The target is a thioredoxin-like fold domain-containing protein from an unclassified Paracoccaceae bacterium, possibly one domain of it: MRKLIQTTVTAVMIATAQASAAYELIMVEQQGCHYCERWKEEIGPIYPKTDVGMFAPIRMVDITNVDSTPEIAAAVVFTPTFIITDGERELTRMEGYMSEDFFWGVLEMILERETEFKATGR

The starting binder was this nanobody: QVQLQESGGGLVQAGGSLRLSCAASGGTISRYLVGWFRQAPGKEREFVAASLPTDRVTYYADSVRGRFTISRDNAKNTVYLEMNSLKPEDTAVYYCAAISRLILMVDSPSIWDFWGQGTQVTVSS

Computed backbone of the complex, before any changes:
Amino acid sequence: MRKLIQTTVTAVMIATAQASAAYELIMVEQQGCHYCERWKEEIGPIYPKTDVGMFAPIRMVDITNVDSTPEIAAAVVFTPTFIITDGERELTRMEGYMSEDFFWGVLEMILERETEFKATGR
Amino acid sequence: QVQLQESGGGLVQAGGSLRLSCAASGGTISRYLVGWFRQAPGKEREFVAASLPTDRVTYYADSVRGRFTISRDNAKNTVYLEMNSLKPEDTAVYYCAAISRLILMVDSPSIWDFWGQGTQVTVSS
Repeated sequence: MRKLIQTTVTAVMIATAQASAAYELIMVEQQGCHYCERWKEEIGPIYPKTDVGMFAPIRMVDITNVDSTPEIAAAVVFTPTFIITDGERELTRMEGYMSEDFFWGVLEMILERETEFKATGR
Repeated sequence: QVQLQESGGGLVQAGGSLRLSCAASGGTISRYLVGWFRQAPGKEREFVAASLPTDRVTYYADSVRGRFTISRDNAKNTVYLEMNSLKPEDTAVYYCAAISRLILMVDSPSIWDFWGQGTQVTVSS
């Protein structure tokens, strides 16, 4: 007497939600910060127009508000400090500002290492 | 931790050229910000040049811009400083430096974690 047992296999589907990371660049600044003002003059107007700036939009945070900014993982001791987040947590940071070329070079390197960002023309 | 060793210093006539080398061991130099500093007798250590972990972006002190070139050879785990149009005021001990943290105030000696022992460059008139 052959019993056909139909076994219902409950496949546990691990939902692979591909959430798009909402990357941000947090600039921690303060009033009277000389290099913060240089950044705003030299980079600020063009940043949102670049591929980098569209990939990781900038958000300004005053240094007095660091403790109330949950994405920021550690104390900030330089202004400006630029913190790359995935929208929830800090991935890495770069501290200070000296020149435009150094800023873009370091930021592009961070994004290539830590995200799916691909620089145009590579 | 990375260790750095400079070489290639020496005596050169004003207007001459010299290339310094900085050999890295115990770490992969392509992962570091690298820089050159110099110190003349009785003076503070001063910034000369810096390069990103890639060799696409460099920064120079005004006193050497256009005369000196920092470069890398990642296959040899080595950083170079090519010095052209040398002047007596370039006479100093030259130091190679590295840091893995992304601190962009590269002209400050205090941010650099790893230093070589230095190599003497003497430019005679």

Residues are numbered sequentially along each chain, without an antibody numbering scheme. All structures and outcomes here were predicted computationally, and none was tested experimentally.

The site on the target combined a strand (Arg93 to Glu95), the following loop (Gly96 to Ser99) and a largely hydrophobic helix face (Phe102 to Arg113), with Tyr35 and Phe78 nearby. The nanobody's CDR2 lay against the helix, while CDR3 ran along the strand. Each design mutated the reference, meaning the best nanobody so far, and was compared with it.

## Design 1: position 107

Asp107→Trp replaced a CDR3 residue that only grazed target Met98. Predicted binding was reduced. The tryptophan reached target Tyr35 and Met98, and binder Ile103 met target Phe78, so the contacts do not explain the decline.

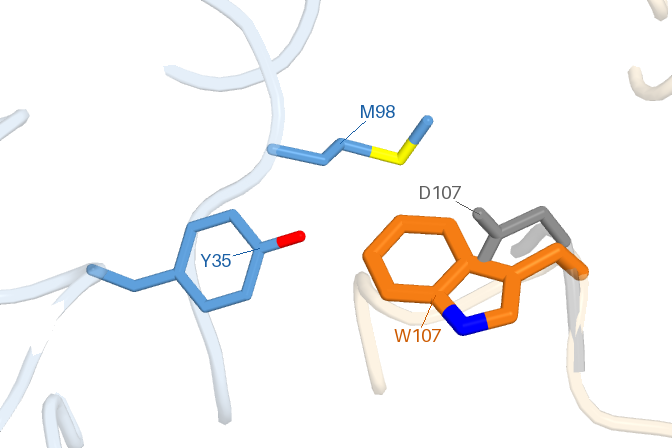
Asp107→Trp beside target Tyr35 and Met98, with the old side chain gray, the new one orange and target residues blue. In every panel, a dashed line is a polar contact in that particular model; the description keeps to bonds found in a majority of the models.

## Design 2: position 52

Leu52→Met changed a CDR2 residue resting on target Phe102, Gly105 and Val106. The design ranked better and became the reference. Methionine traded target Gly105 for Met109, while binder Leu104 gained target Met94 and binder Leu102 lost target Val106. A longer, flexible side chain may follow this hydrophobic helix face more closely.

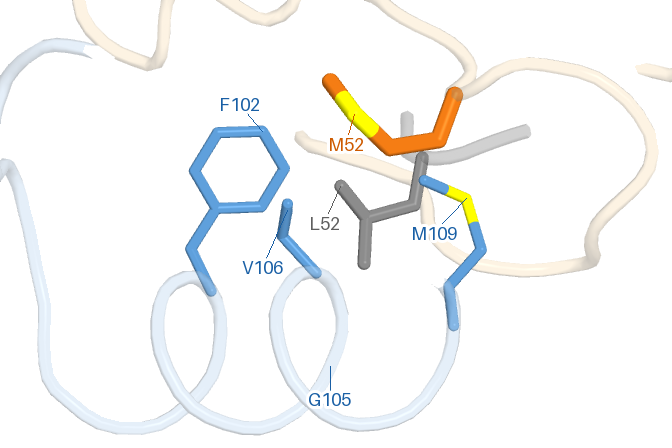
Leu52→Met with target Phe102, Gly105, Val106 and Met109.

## Design 3: position 57

Val57→Tyr enlarged a CDR2 residue sitting against target Phe102, Gly105 and Val106. Predicted affinity fell sharply. Tyrosine hydrogen-bonded to target Glu108 but kept only Gly105 of the earlier partners, and binder Leu104 lost target Met94. The ring was probably too large to nestle where valine had.

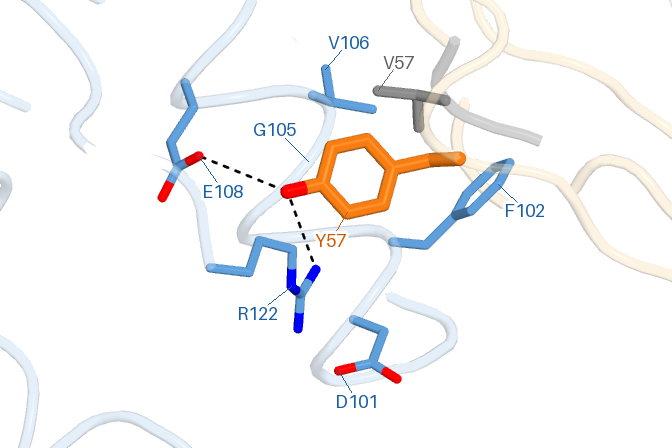
Val57→Tyr with target Phe102, Gly105, Val106 and Glu108.

## Design 4: positions 53, 55, 59 and 107

The mutations were Pro53→Ala + Asp55→Leu + Tyr59→His + Asp107→Arg. Pro53 had touched target Met109, Tyr59 target Met98 and Phe102, and Asp107 target Met98, while Asp55 had no steady partner. The set was computed to be highly unfavorable. Ala53 lost its contact and Arg107 only brushed target Met98, although His59 kept both partners and Leu55 reached target Gly105 and Met109. No single mutation could be blamed.

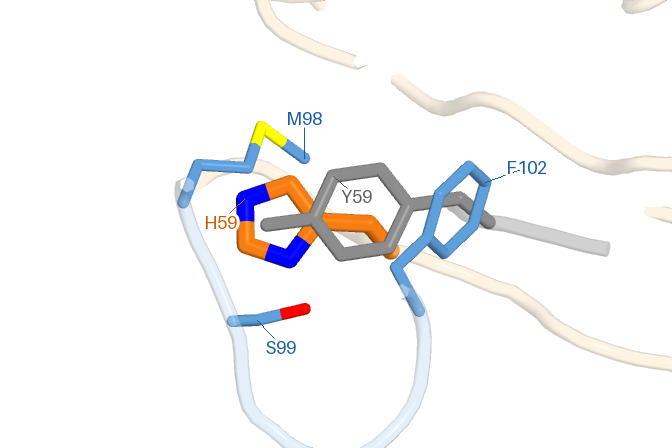
Tyr59→His with target Met98, Ser99 and Phe102.

## Design 5: positions 55, 59, 101 and 104

This design combined Asp55→Glu + Tyr59→Asn + Arg101→Met + Leu104→Ile. Beyond the CDR2 changes, it altered Arg101, which formed a salt bridge with target Glu95, and Leu104, which lay among target Met94, Gly96, Tyr97, Phe102 and Val106. It ranked far worse, and the nanobody could not be placed reliably. Losing both the salt bridge and an aromatic contact may have contributed.

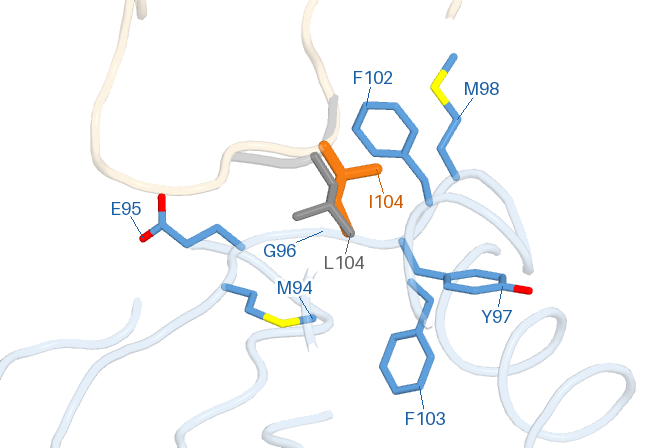
Leu104→Ile with target Met94 through Met98, Phe102 and Phe103.

## Design 6: positions 55, 101, 103 and 105

In Asp55→Asn + Arg101→His + Ile103→Met + Met105→Asp, the old Arg101 and Ile103 had both contacted target Glu95, and Met105 had touched target Tyr35, Gly96 and Met98. A much weaker binder was expected, with an uncertain binding geometry. One possible cause was placing a charged aspartate against a mostly nonpolar patch.

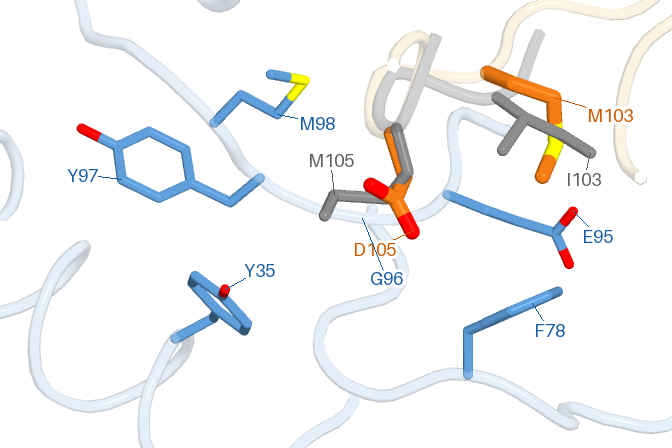
Met105→Asp and Ile103→Met with target Tyr35, Phe78 and Glu95 through Met98.

## Design 7: positions 59, 102, 104 and 105

Tyr59→Leu + Leu102→Asn + Leu104→Trp + Met105→Ile changed four contacting residues. Among them, Leu102 had touched target Met94, Met109 and Ile110, and both it and Leu104 made backbone hydrogen bonds with target Glu95. Predicted binding was greatly reduced, and no dependable arrangement emerged. Polar asparagine and bulky tryptophan may both have been poor substitutes for leucine here.

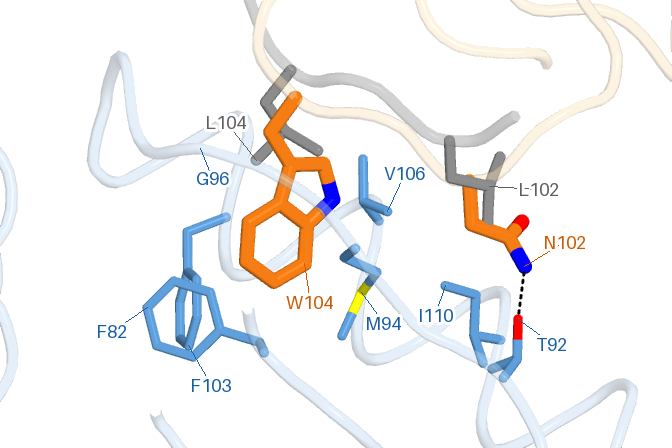
Leu104→Trp and Leu102→Asn with target residues including Met94, Phe103, Val106 and Ile110.

## Design 8: positions 54, 58, 104 and 106

Next came Thr54→Leu + Thr58→Phe + Leu104→Tyr + Val106→Ala. Thr54 had no steady contact, Thr58 skimmed target Phe102, binder Val106 leaned on that ring, and Leu104 sat between strand and helix. The design ranked far worse and gave no trustworthy complex. Crowding at binder position 104 was plausible but was not isolated.

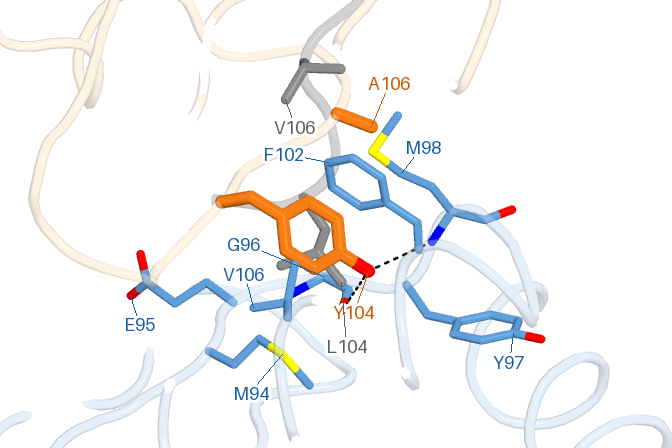
Leu104→Tyr and Val106→Ala with target Met94 through Met98, Phe102 and Val106.

## Design 9: position 53

Pro53→Lys replaced the proline that touched target Met109. Predicted binding was essentially unchanged, and the reference stayed. Lysine only grazed target Arg113, while binder Leu102 regained target Val106, suggesting a tolerant position at the rim.

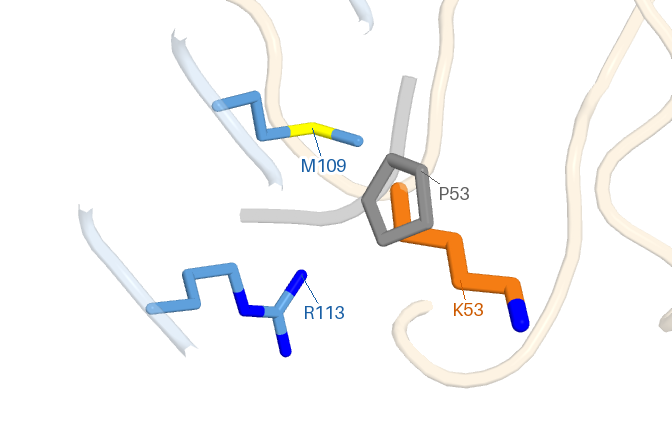
Pro53→Lys with target Met109 and Arg113.

## Design 10: positions 53 and 102

Pro53→Lys + Leu102→Ile paired that mutation with a change to the leucine touching target Met94, Met109 and Ile110. Predicted affinity rose, making this the reference. Ile102 kept target Met94, Ile110 and the backbone bond to Glu95, but lost Met109. Since Lys53 alone had been neutral, isoleucine likely supplied the gain, perhaps because β-branched residues favor the extended backbone that strand pairing needs.

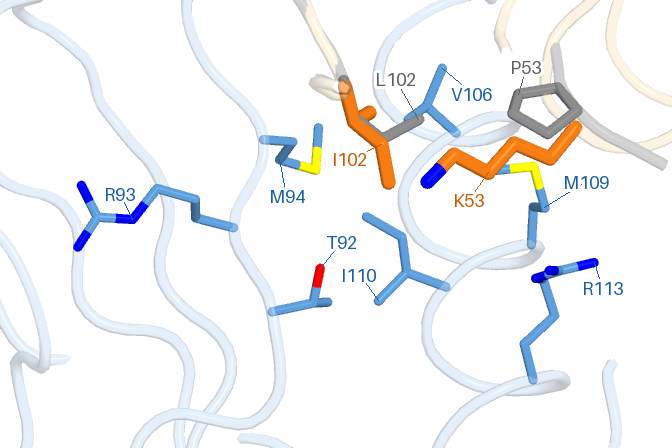
Leu102→Ile and Pro53→Lys with target residues including Met94, Met109, Ile110 and Arg113.

## Design 11: positions 52, 53, 101 and 104

Met52→Glu + Lys53→Gly + Arg101→Met + Leu104→Phe altered two residues facing the target helix, the salt bridge to target Glu95, and the leucine whose partners now included target Phe103. The combination was computed to be very unfavorable, leaving the nanobody's placement unresolved. Glutamate on a hydrophobic face, the missing salt bridge and the larger ring were all possible causes.

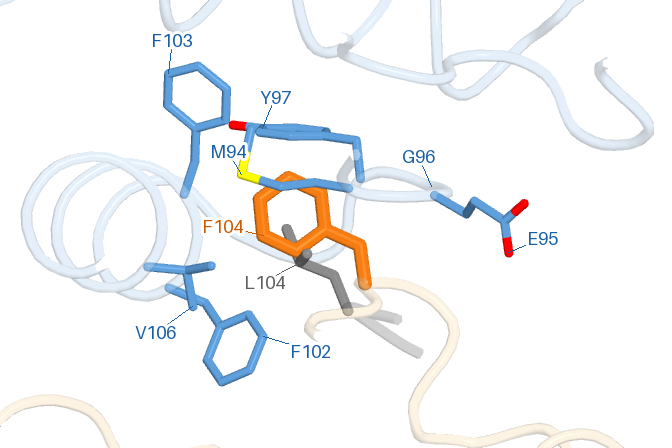
Leu104→Phe with target Met94 through Tyr97, Phe102, Phe103 and Val106.

## Design 12: positions 53, 56, 59 and 107

Here the mutations were Lys53→Arg + Arg56→Asn + Tyr59→Lys + Asp107→Tyr. Arg56 had formed a salt bridge with target Glu112, Tyr59 had covered target Met98 and Phe102, and the other two made only light contacts. The design ranked worse. The salt bridge disappeared, Lys59 lost target Met98, and Arg53 sat near the like-charged target Arg113. Together these may have outweighed Tyr107's closer contact with target Met98.

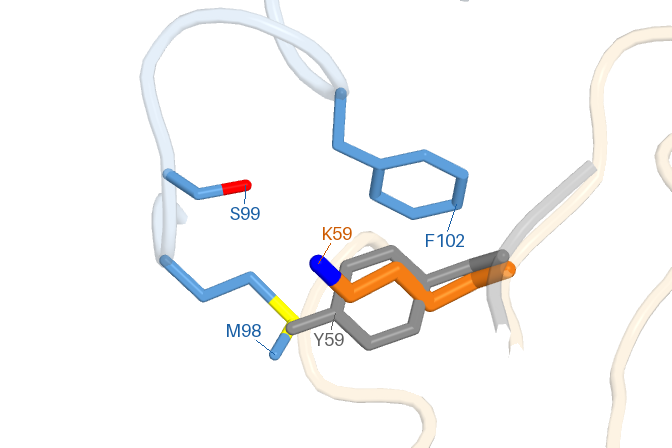
Tyr59→Lys with target Met98, Ser99 and Phe102.

## Design 13: positions 52 and 102

Met52→Leu + Ile102→Leu restored two starting residues, replacing side chains that touched target Phe102, Val106 and Met109, and target Met94 and Ile110, respectively. Predicted affinity dropped steeply. The leucines retained all those partners, but binder Val57 lost target Val106 and binder Leu104 lost target Tyr97. Side-chain shape probably influenced how the neighbors settled.

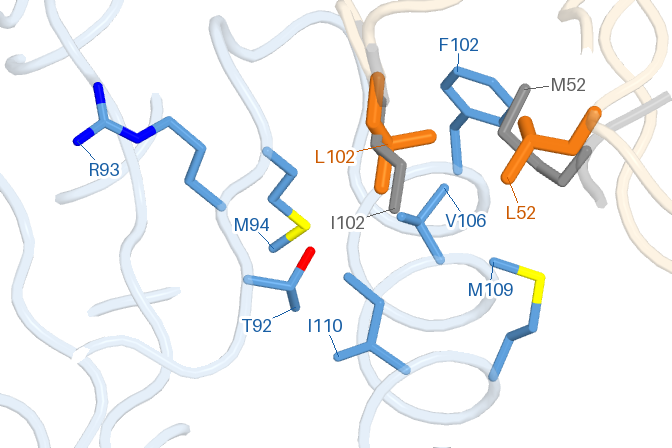
Ile102→Leu and Met52→Leu with target residues including Met94, Phe102, Val106, Met109 and Ile110.

## Design 14: position 33

Leu33→Gln changed a CDR1 residue that had initially touched target Phe102 but no longer had a steady partner. The design ranked about the same and was not kept. Glutamine made no steady contact either, which likely explained the indifference.

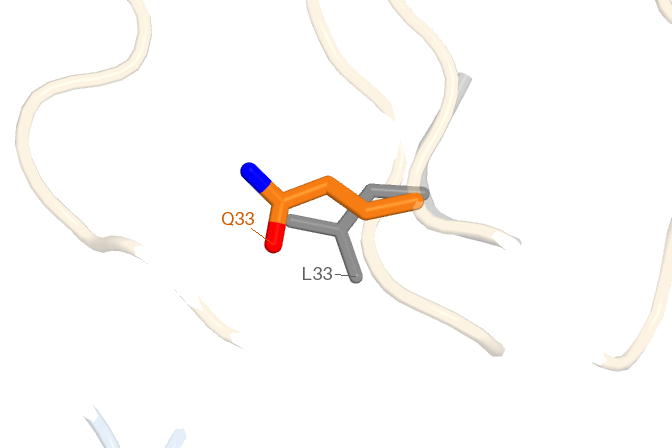
Leu33→Gln, with no target residue close enough to be drawn.

## Design 15: position 104

Leu104→Ile, this time alone, reshaped the side chain surrounded by target Met94, Gly96, Tyr97, Phe102, Phe103 and Val106. A weaker binder was predicted. Isoleucine kept the backbone bond and gained contact with target Glu95 and Met98, but lost Phe103 and Val106. Branching nearer the backbone apparently shortened its reach toward the helix.

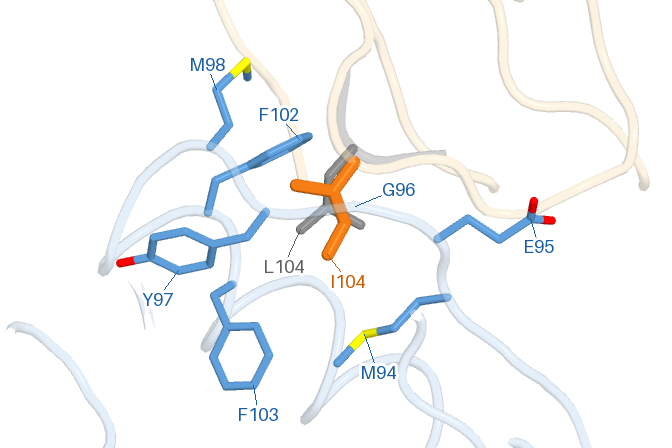
Leu104→Ile with target Met94 through Met98, Phe102 and Phe103.

## Design 16: position 101

Arg101→His replaced the salt-bridge partner of target Glu95. Predicted binding was reduced substantially. Histidine still hydrogen-bonded to that glutamate, and binder Thr54 lost target Met109. A shorter, mostly neutral side chain probably could not replace the charge pairing, consistent with the poor ranking of every design lacking Arg101.

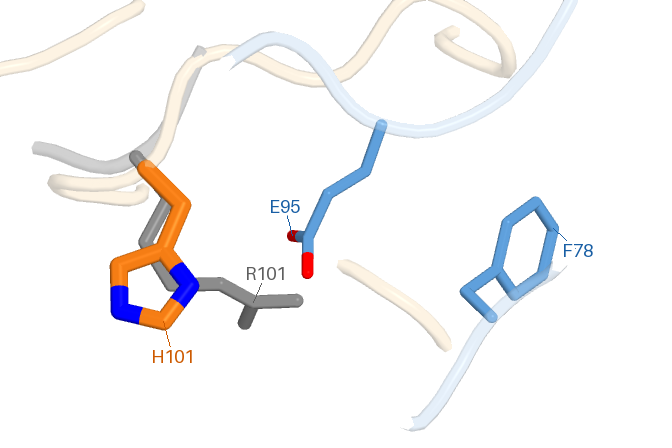
Arg101→His with target Phe78 and Glu95.

## Design 17: positions 33, 53, 100 and 103

In Leu33→Gln + Lys53→Pro + Ser100→Ala + Ile103→Ser, neither Leu33 nor Ser100 had a steady contact, Lys53 brushed target Met109 and Arg113, and Ile103 lay against target Glu95. Predicted binding was improved, and this became the reference. Ser103 touched target Glu95 only lightly and binder Arg56 lost its salt bridge, so the contacts offered no explanation. Earlier neutral swaps at 33 and 53 hinted at Ala100 or Ser103, but neither was tested alone.

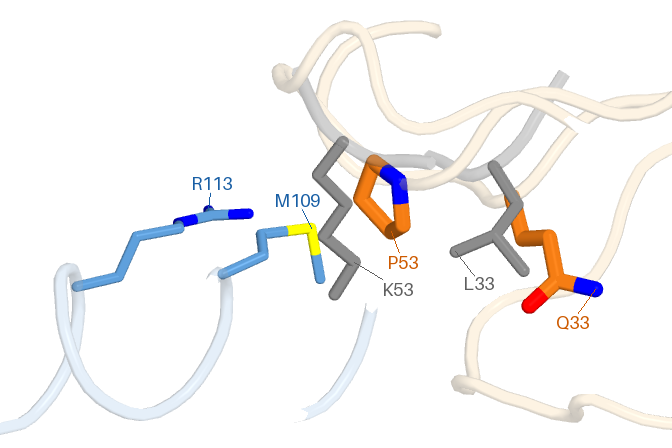
Lys53→Pro and Leu33→Gln, with target Met109 and Arg113.

## Design 18: positions 52, 102, 103 and 105

Met52→Leu + Ile102→Tyr + Ser103→Asn + Met105→Gly changed two hydrophobic helix contacts, the serine beside target Glu95, and the methionine touching target Tyr35, Phe78, Gly96 and Met98. The design ranked far worse. Tyr102 and Asn103 added hydrogen bonds to target Arg113 and Glu95, respectively, but Gly105 only skimmed target Glu95 and Met98. Lost hydrophobic packing may have outweighed the polar gains.

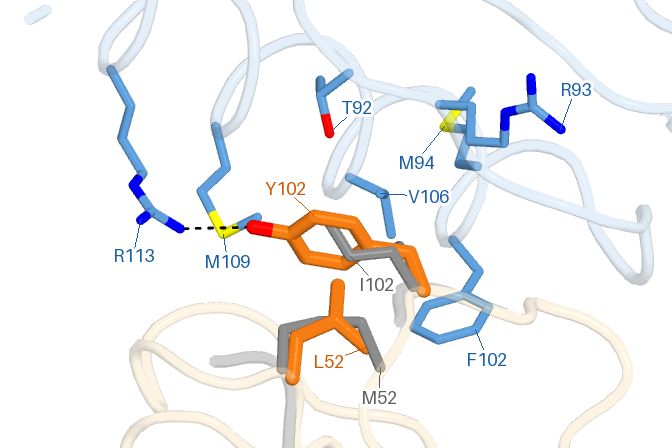
Ile102→Tyr and Met52→Leu with target residues including Met94, Phe102, Met109 and Arg113.

## What the target wants

The best nanobody overall was design 17: QVQLQESGGGLVQAGGSLRLSCAASGGTISRYQVGWFRQAPGKEREFVAASMPTDRVTYYADSVRGRFTISRDNAKNTVYLEMNSLKPEDTAVYYCAAIARISLMVDSPSIWDFWGQGTQVTVSS

It carried Leu33→Gln + Leu52→Met + Ser100→Ala + Leu102→Ile + Ile103→Ser, ranked far better than the start, and had a confidently predicted interface.

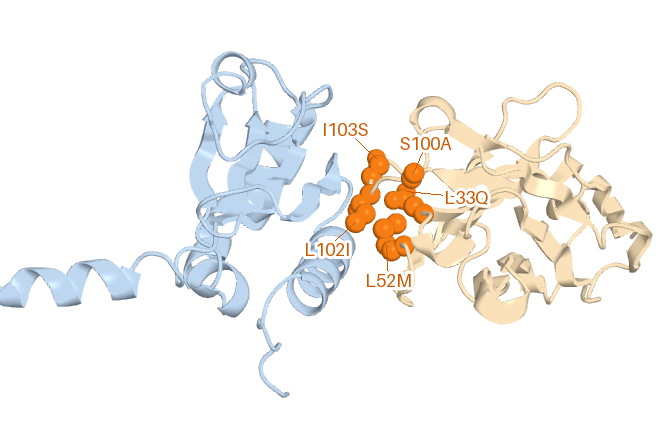
The final complex, with the target pale blue, the binder pale orange and side chains that differ from the start as orange spheres.

The predictions favor a CDR3 that pairs its backbone with target Glu95 through binder positions 102 and 104, alongside a positively charged Arg101. They prefer β-branched isoleucine at 102, but leucine at 104 to reach the helix. In CDR2, they favor flexible methionine at 52 and compact valine at 57 against the target's hydrophobic helix face. Binder Tyr59, Met105 and Val106 completed the nonpolar coverage, though they were only changed in combinations, while positions 33 and 53 tolerated the single swaps tried.

The predictions argue against removing the charge at binder position 101 and against large rings at 57 or 107. Less certainly, they disfavor aromatics at 104 and polar residues at 52, 102 or 105. Extra hydrogen bonds did not rescue designs that gave up close hydrophobic packing.